A helical tyrosine stood out at this site on the target, a PRC-barrel domain protein from Bacillota, because both CDR1 and CDR2 of the starting nanobody reached it. Nothing was tested in the lab: the structures and all effects on binding were computed.

Target sequence: MMNAVNLTDVKAVKSYYLHKLDGNMQGKYSIYIGKKSGIRLIIIPLNREYEQWEEKNFDIICLNTQIVEIQEVSKHYE

Starting nanobody, numbered sequentially rather than by an antibody scheme: QVQLVESGGGLVQVGGSLRLSCVVSGSVSELLAMGWYRQAPGKRREMVADILLGGLTLYAGSVKGRFTISRDNAKKTSYLQMNNVKPEDTGVYYCRLVDDDDYWGQGTQVTVSS

Co-folded model of the target and the binder:
């Protein structure tokens, strides 16, 4: 699912805790939406050709990303 | 104290359009997510659409391509544009706000008639 985004704005929202994932999730990023709701999004930042960035620097990727692919939405109640 | 007030519900013919609005009042700071949920009689409440800061939108598969969520942060308002409505869209529509806590509106009835 492709979605237009201002990832710089998403990064600035502390409550979202935008961060890069490791291991078998490389190239994916996590966003938390409200601690009490427990909603988490997994996204892939894409370049203008709709491909994963070759760039590795988190800040540079966030500054330049205007499109993401949404991989999953999870909800956890505990 | 935070309150969410829905408006725009009512009767609509199959294939028609309806626009729901939700105005947030009270002390809020971030407006992390604004969304719409619905519940038909005898069914569980389900997500219809969510919109985040930065422009991310999420839709239920059953409404994708027919409904559009938007927000006006200055007015603390979210909108759900419902196009090409179907009988299965009938239900009570609740707006939701994620801020420091989760907040829900009282609901507005949408009834799709043939």
């Amino acid at each position: 699912m492709m979605n237009a985004v201002n990832l710089t704005d998403v990064k600035a929202v502390k409550s979202y805790y935008l961060h890069k994932l490791d291991g078998n999730m490389q190239g994916k990023y996590s966003i938390y939406i409200g601690k009490k709701s427990g909603i988490r999004l997994i996204i892939i930042p894409l370049n203008r050709e709709y491909e994963q960035w070759e760039e590795k620097n988190f800040d540079i990727i966030c500054l330049n990303t205007q499109i993401v692919e949404i991989q999953e939405v999870s909800k956890h109640y505990e | 104290q935070v309150q969410l007030v829905e408006s725009g519900g009512g009767l609509v013919q199959v294939g028609g359009s309806l626009r729901l609005s939700c105005v947030v009042s009270g002390s809020v700071s971030e407006l992390l997510a604004m969304g719409w949920y619905r519940q038909a009689p005898g069914k569980r409440r389900e997500m219809v659409a969510d919109i985040l800061l930065g422009g991310l939108t999420l839709y239920a598969g059953s409404v994708k391509g027919r409904f559009t969520i938007s927000r006006d942060n200055a007015k603390k308002t979210s909108y759900l544009q419902m196009n090409n409505v179907k009988p299965e869209d009938t239900g009570v529509y609740y707006c939701r706000l994620v801020d420091d806590d989760d907040y829900w509106g009282q609901g507005t009835q949408v009834t799709v008639s043939s």

That tyrosine, Tyr16, lay against binder Leu32, Leu52 and Leu53 and hydrogen-bonded to the backbones of Leu32 and Leu53. Further along CDR2, Gly54 and Thr57 bonded to target Asn6 and Asn3, respectively, while Leu56 and Leu58 covered a hydrophobic surface. CDR3 met the target's Ile33 and Lys36. Each step altered the binder's best design so far, called the baseline.

The first step made the change L56Y, and computed binding went down sharply. In CDR2, Leu56 had rested on target Asn3, Val5 and Ile70, but with tyrosine the binder could not be placed reliably. The longer, rigid ring may have been too much for a space that suited leucine.

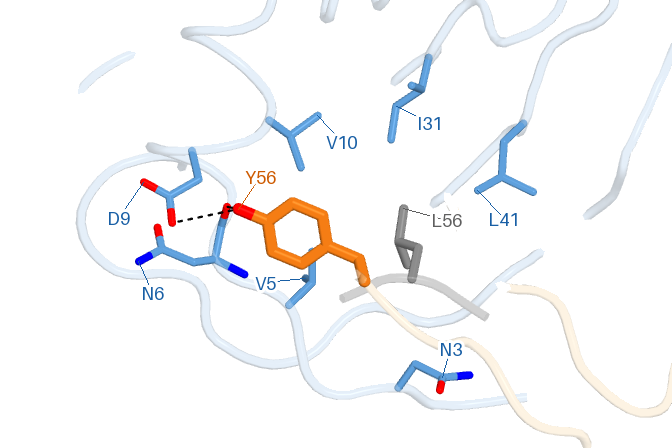
L56Y, with the old side chain in gray, the new one in orange and target residues, including Asn3, Val5 and Leu41, in blue. Each close-up shows one of several predicted models, with close polar atoms joined by dashes; the text counts only contacts that most of the models share.

Next came L32I in CDR1, which underperformed in silico by a wide margin. Leu32 had lain against target Ser15 and Tyr16, and the variant had no dependable pose. Isoleucine branches closer to the backbone and may have fitted less easily in this design, although the contacts did not explain so large a drop.

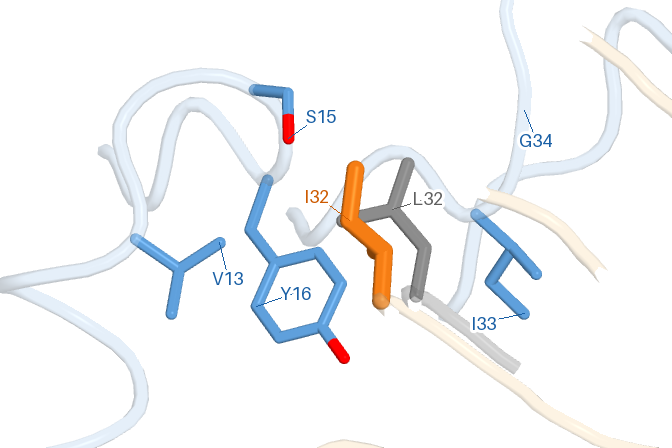
L32I beside target Ser15, Tyr16 and Ile33.

With D102S in CDR3, computed binding stayed about level. Asp102 had only grazed target Lys36 and Ser37, and serine just brushed Ser37, as expected of a peripheral position. Elsewhere, binder Leu32 gained contact with target Ile33, while binder Asp101 lost its salt bridge to Lys36. The change was not kept.

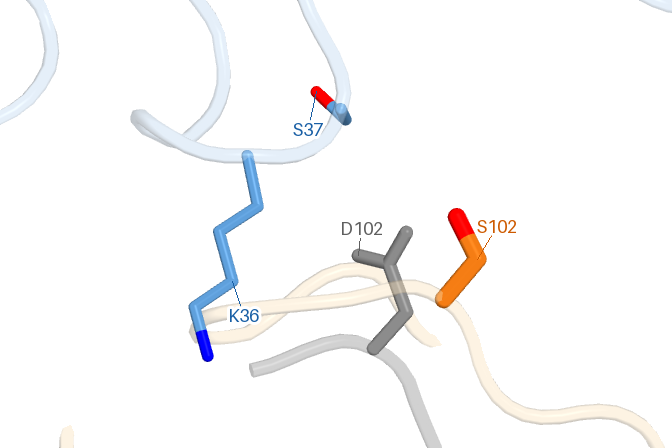
D102S near target Lys36 and Ser37.

Pairing E30R in CDR1 with V98I in CDR3 sent computed binding far down. Glu30 had hydrogen-bonded to target Ser15, and Val98 had leaned on target Ile33. No convincing complex emerged, so the charge reversal and the added bulk both remained possible causes.

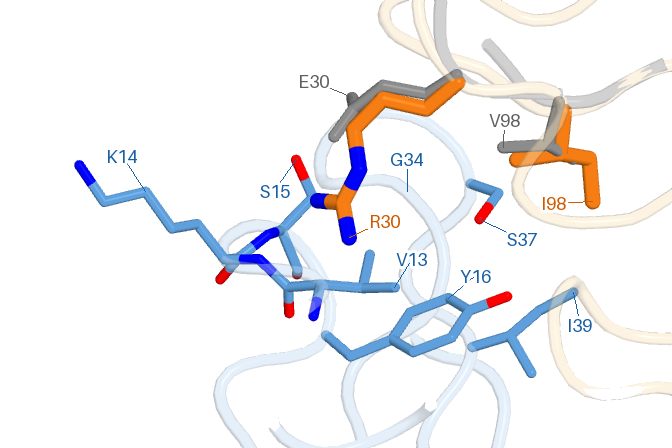
E30R and V98I, with target Ser15, Tyr16, Ser37 and Ile39.

L53P and D101Y, made together, underperformed heavily in silico. Binder Leu53 had touched target Val13 and Tyr16, and binder Asp101 had paired with target Lys36. Proline restricts the backbone and tyrosine cannot form a salt bridge, so either might explain why the variant found no clear pose.

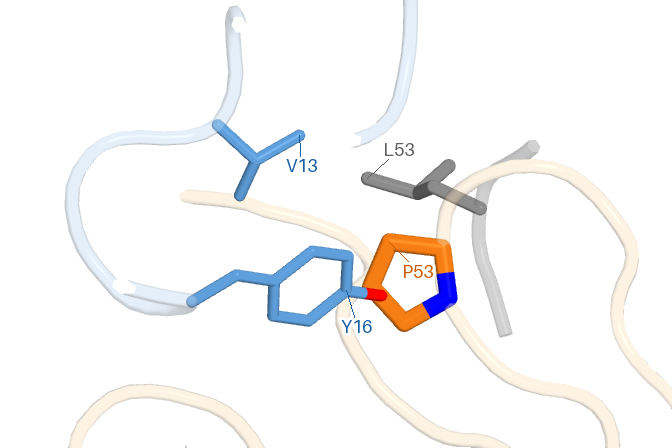
L53P next to target Val13 and Tyr16.

The starting design was still the baseline when L52F was tried in CDR2, and computed binding went up. Leucine had contacted target Tyr16 and Ile33, whereas phenylalanine spanned Ile33 and Leu41. Binder Leu58 gave up its own contact with Leu41, and binder Val98 gained one with target Ser37. A flat ring probably covered this aliphatic patch more fully. Phe52 joined the baseline.

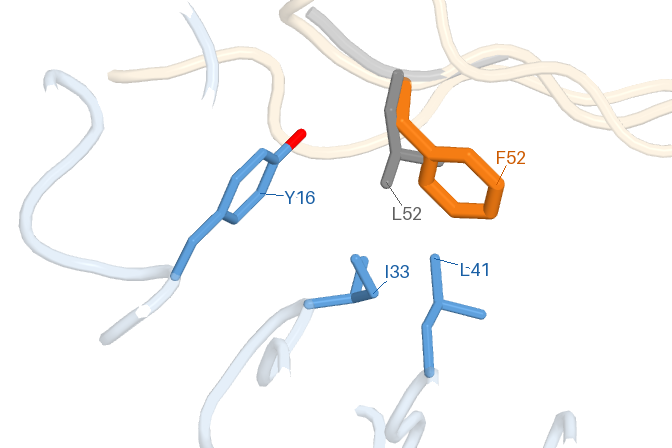
L52F among target Tyr16, Ile33 and Leu41.

A33V, in CDR1, underperformed that baseline in silico. Binder Ala33 had scarcely reached target Ile33, while valine pressed on both Ile33 and Ile39. Its neighbours adjusted: Phe52 added target Tyr16 and Ile39, Leu56 traded target Val5 for Leu41, and Val98 lost Ile33. Filling a gap can displace useful packing, which may have happened here.

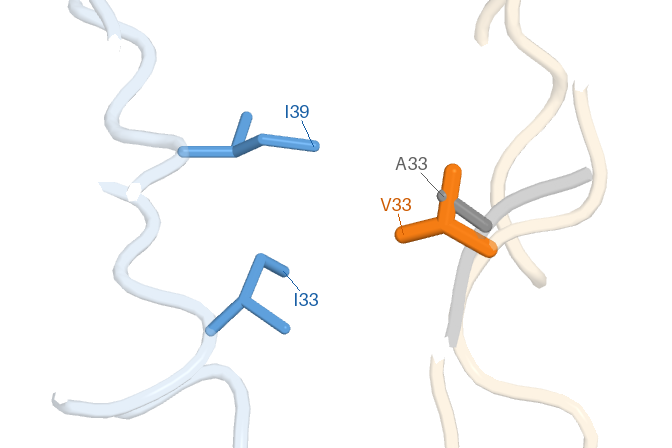
A33V facing target Ile33 and Ile39.

Under L58M and V98T together, computed binding went down. In CDR2, methionine kept leucine's contacts with target Ile70 and Val73. In CDR3, threonine held target Ile33 but lost Ser37. Binder Arg96 also ceased to sit near the like-charged target Lys75, yet any relief was insufficient. Methionine's flexibility or threonine's polarity could have been the cost.

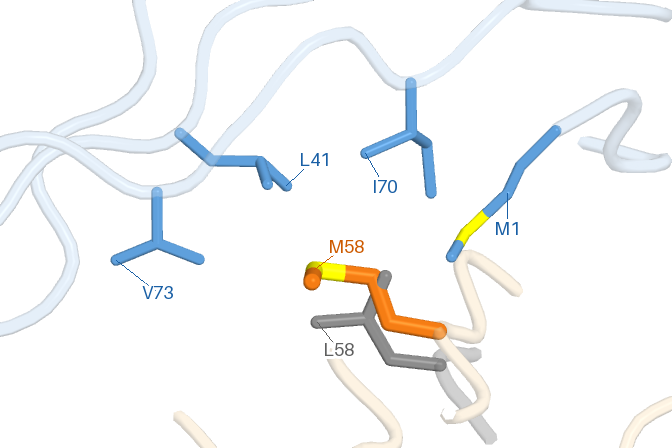
L58M with target Met1, Leu41, Ile70 and Val73.

The following step combined L58T with V98T, and computed binding went down steeply. Leu58 had covered target Ile70 and Val73, and Val98 target Ile33 and Ser37, but now no pose could be trusted. This variant differed from the previous one only at position 58, so threonine was the poorer choice there, plausibly because it brought a hydroxyl to a greasy surface.

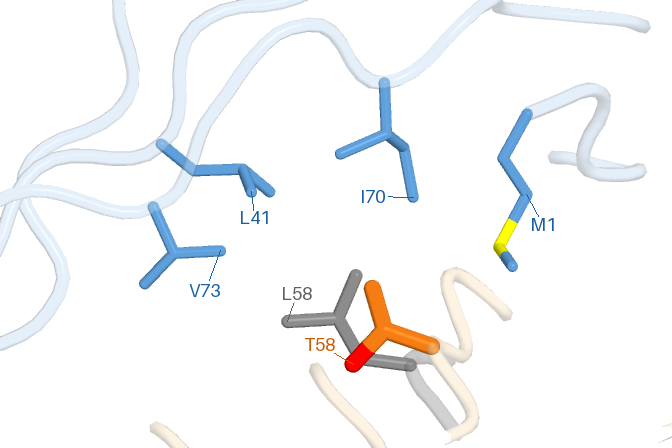
L58T with target Met1, Leu41, Ile70 and Val73.

F52Y and L53I, adjacent in CDR2, together outperformed the baseline in silico. Tyr52 still lay on target Ile33 and Leu41, and Ile53 preserved the packing on target Val13 and Tyr16 along with the backbone hydrogen bond. Binder Arg96 was no longer close to target Lys75. Less repulsion or a subtly better fit may have helped, but neither change could be credited alone. Both were carried forward.

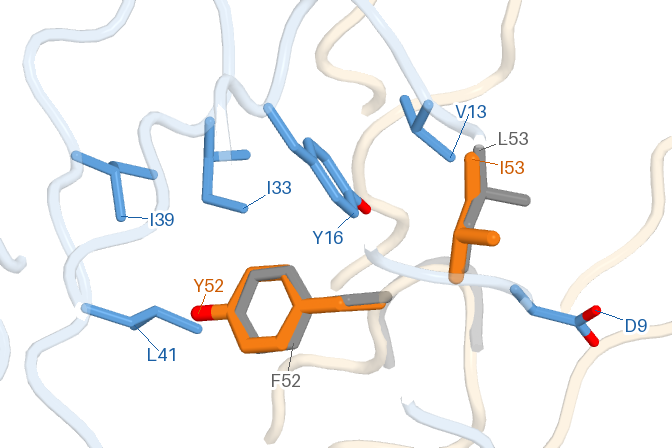
F52Y and L53I amid target Val13, Tyr16, Ile33 and Leu41.

When G55N and L58P were added in the same loop, computed binding went up. Gly55 had hardly met the target, whereas Asn55 hydrogen-bonded through its backbone to target Asn3 and through its side chain to the backbone of Ala4. Pro58 retained target Ile70 and Val73, though not the contact Leu58 had by then made with Met1.

Elsewhere, binder Leu56 exchanged target Asn3 for Leu41, Arg96 bonded to the backbone of target Ser37, and binder Glu30 and Leu32 let go of target Ser15. The new hydrogen bonds and a stiffer loop were both plausible contributors, and the pair entered the baseline.

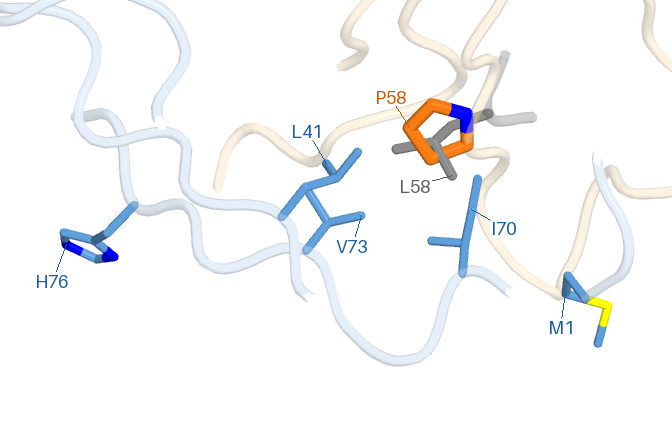
L58P near target Met1, Ile70 and Val73.

E30L, in CDR1, drove computed binding far down. By this point Glu30 only skimmed target Val13 and Ser15, so its contacts did not explain why the leucine variant lacked a reliable pose. An exposed glutamate may have mattered for the loop's shape or for overall charge.

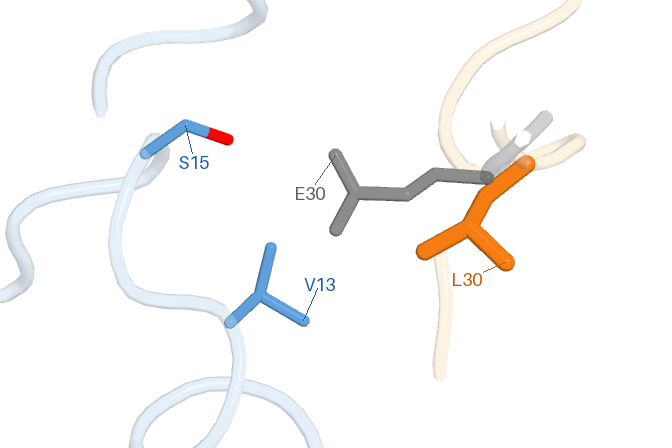
E30L beside target Val13 and Ser15.

The CDR2 pair Y52V and G54F greatly underperformed in silico. Tyr52 had bridged target Ile33 and Leu41, and Gly54 had bonded backbone to backbone with target Asn6. The variant could not be positioned with confidence. Removing a ring from one place and forcing one into another could each have disrupted the fit.

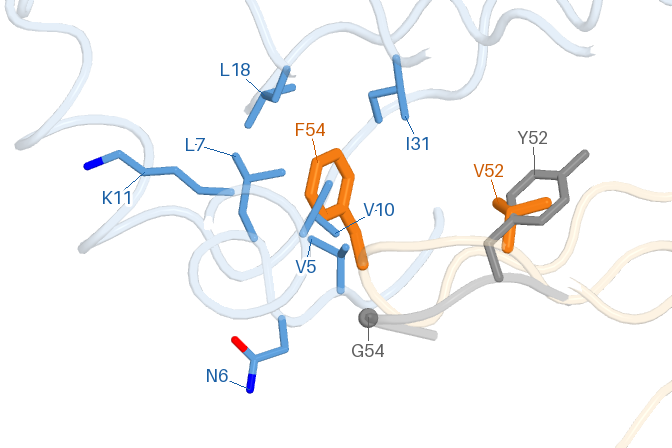
Y52V and G54F, with target Val5, Asn6, Val10 and Ile31.

With I53S alone, computed binding went down a long way. Ile53 had nestled against target Val13 and Tyr16, and serine left the complex unresolved. Since leucine and isoleucine had both served here, the site probably needed a sizeable nonpolar side chain, which a small alcohol could not supply.

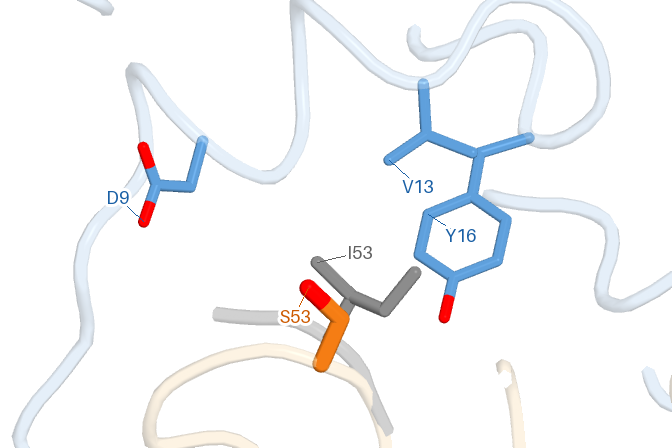
I53S next to target Asp9, Val13 and Tyr16.

G54A added only a methyl group to CDR2, and it underperformed severely in silico. Gly54 had made its main-chain hydrogen bond to target Asn6, while alanine yielded no credible pose. Glycine permits close approaches and backbone angles that other residues resist, and a need for either would also fit the earlier variant containing G54F.

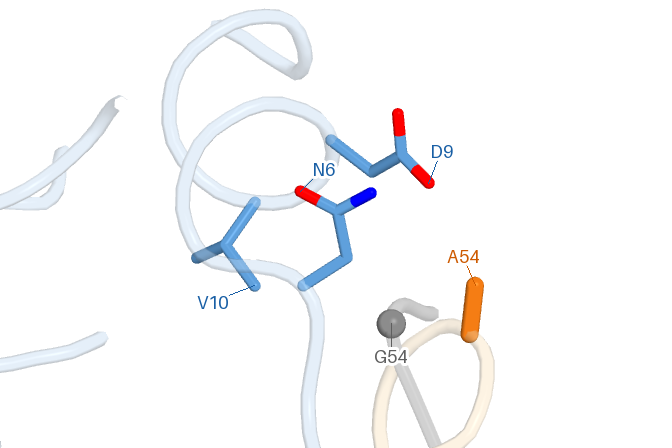
G54A near target Asn6, Asp9 and Val10.

After Y52W in CDR2 and D100Q in CDR3, computed binding went down markedly. Tryptophan kept target Ile33 but left Leu41 for Val10, Tyr16 and Ile31, and the binder shifted. Its hydrogen bonds from Thr57 to the target's Asn3 side chain and from Arg96 to Ser37 were disturbed, with Thr57 losing its side-chain bond. Asp100 had only brushed target Lys36, and glutamine made no lasting contact. The oversized ring seemed the likelier cause, though it was not tested alone.

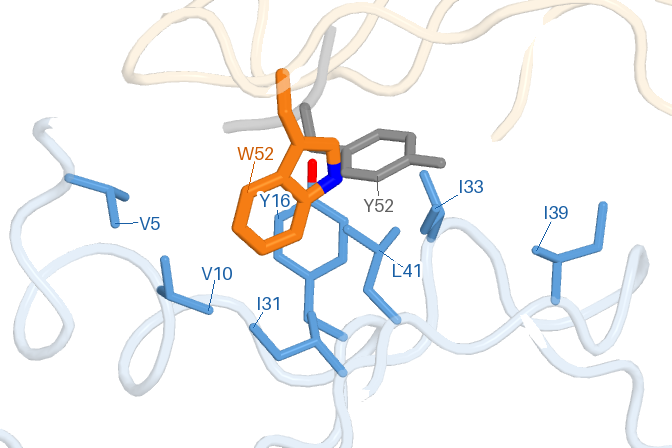
Y52W among target Val10, Tyr16, Ile31, Ile33 and Leu41.

Y52K with D101G fell far short of the baseline in silico. These changes replaced the ring on target Ile33 and Leu41 with a charged chain and removed the acid that paired with target Lys36. No trustworthy pose remained, and either loss could have been responsible.

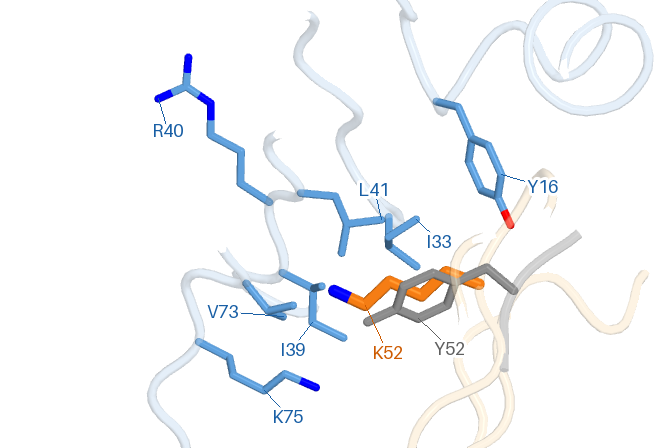
Y52K with target Tyr16, Ile33, Ile39 and Leu41.

L32I returned alongside R96K in CDR3, and computed binding went down. This time Ile32 kept leucine's packing and backbone bond with target Tyr16. Arg96 had bonded to the backbone of target Ser37 and rested on Ile39, whereas lysine bonded to the Ser37 side chain and lost Ile39. Binder Asp102 gained hydrogen bonds to Ser37, but Val98 came away from target Ile33 and Ser37. The new polar contacts apparently did not repay the lost packing.

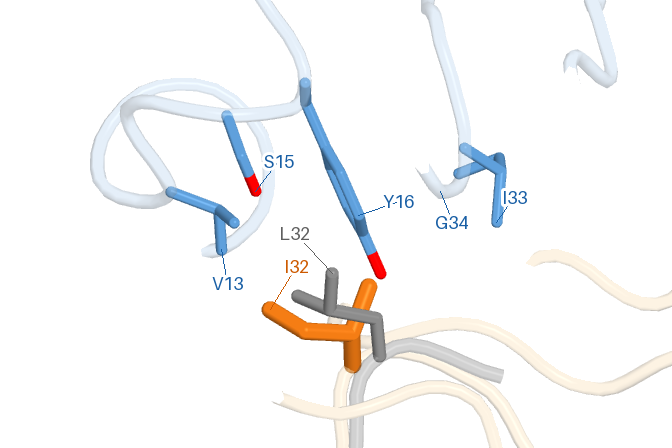
L32I beside target Val13, Ser15 and Tyr16.

Combining L56G and P58V in CDR2 took computed binding down drastically. Leu56 had covered target Val5 and Leu41, and Pro58 target Ile70 and Val73, but the variant had no well-defined pose. Glycine removed a hydrophobic side chain and both changes freed the backbone, so lost packing and a looser loop may each have contributed.

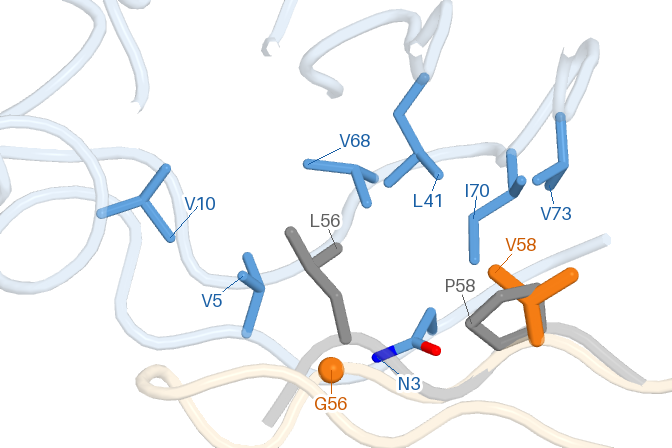
L56G and P58V, with target Val5, Leu41, Ile70 and Val73.

The best design overall carried L52Y, L53I, G55N and L58P. It far outperformed the starting nanobody in silico, and its interface was predicted with moderate confidence.

Final sequence: QVQLVESGGGLVQVGGSLRLSCVVSGSVSELLAMGWYRQAPGKRREMVADIYIGNLTPYAGSVKGRFTISRDNAKKTSYLQMNNVKPEDTGVYYCRLVDDDDYWGQGTQVTVSS

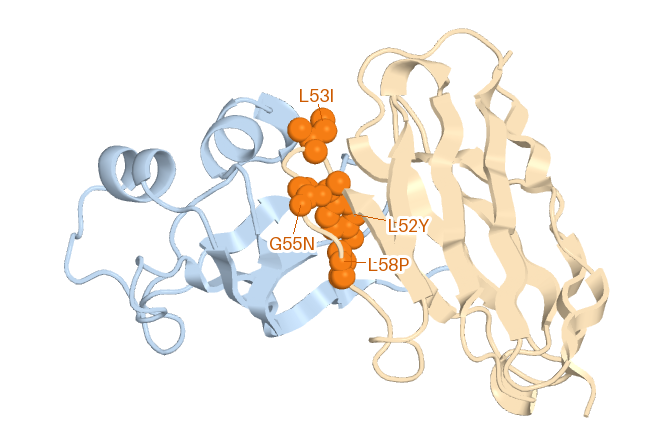
The whole final complex, with the target in pale blue, the binder in pale orange and the side chains that differ from the start as orange spheres.

Against this target, the predictions favored an interface carried by CDR2. They preferred phenylalanine or tyrosine at binder position 52, over target Ile33 and Leu41, and a branched hydrophobic residue at 53, against Val13 and Tyr16. Binder Gly54, Asn55 and Thr57 supplied hydrogen bonds to the target stretch from Asn3 to Asn6, while Leu56 and a nonpolar residue at 58 covered the hydrophobic surface alongside. Asn55 and Pro58 were favored as a pair. Around this core, the best design kept Leu32 on target Tyr16, Arg96 and Val98 near target Ser37, and Asp101 opposite target Lys36.

The predictions disfavored a side chain at binder position 54, small polar residues at 53 or 58, tyrosine at 56, valine at 33, isoleucine at 32 and leucine in place of Glu30. Valine, lysine and tryptophan at 52 also looked best avoided, although each was seen only alongside another change.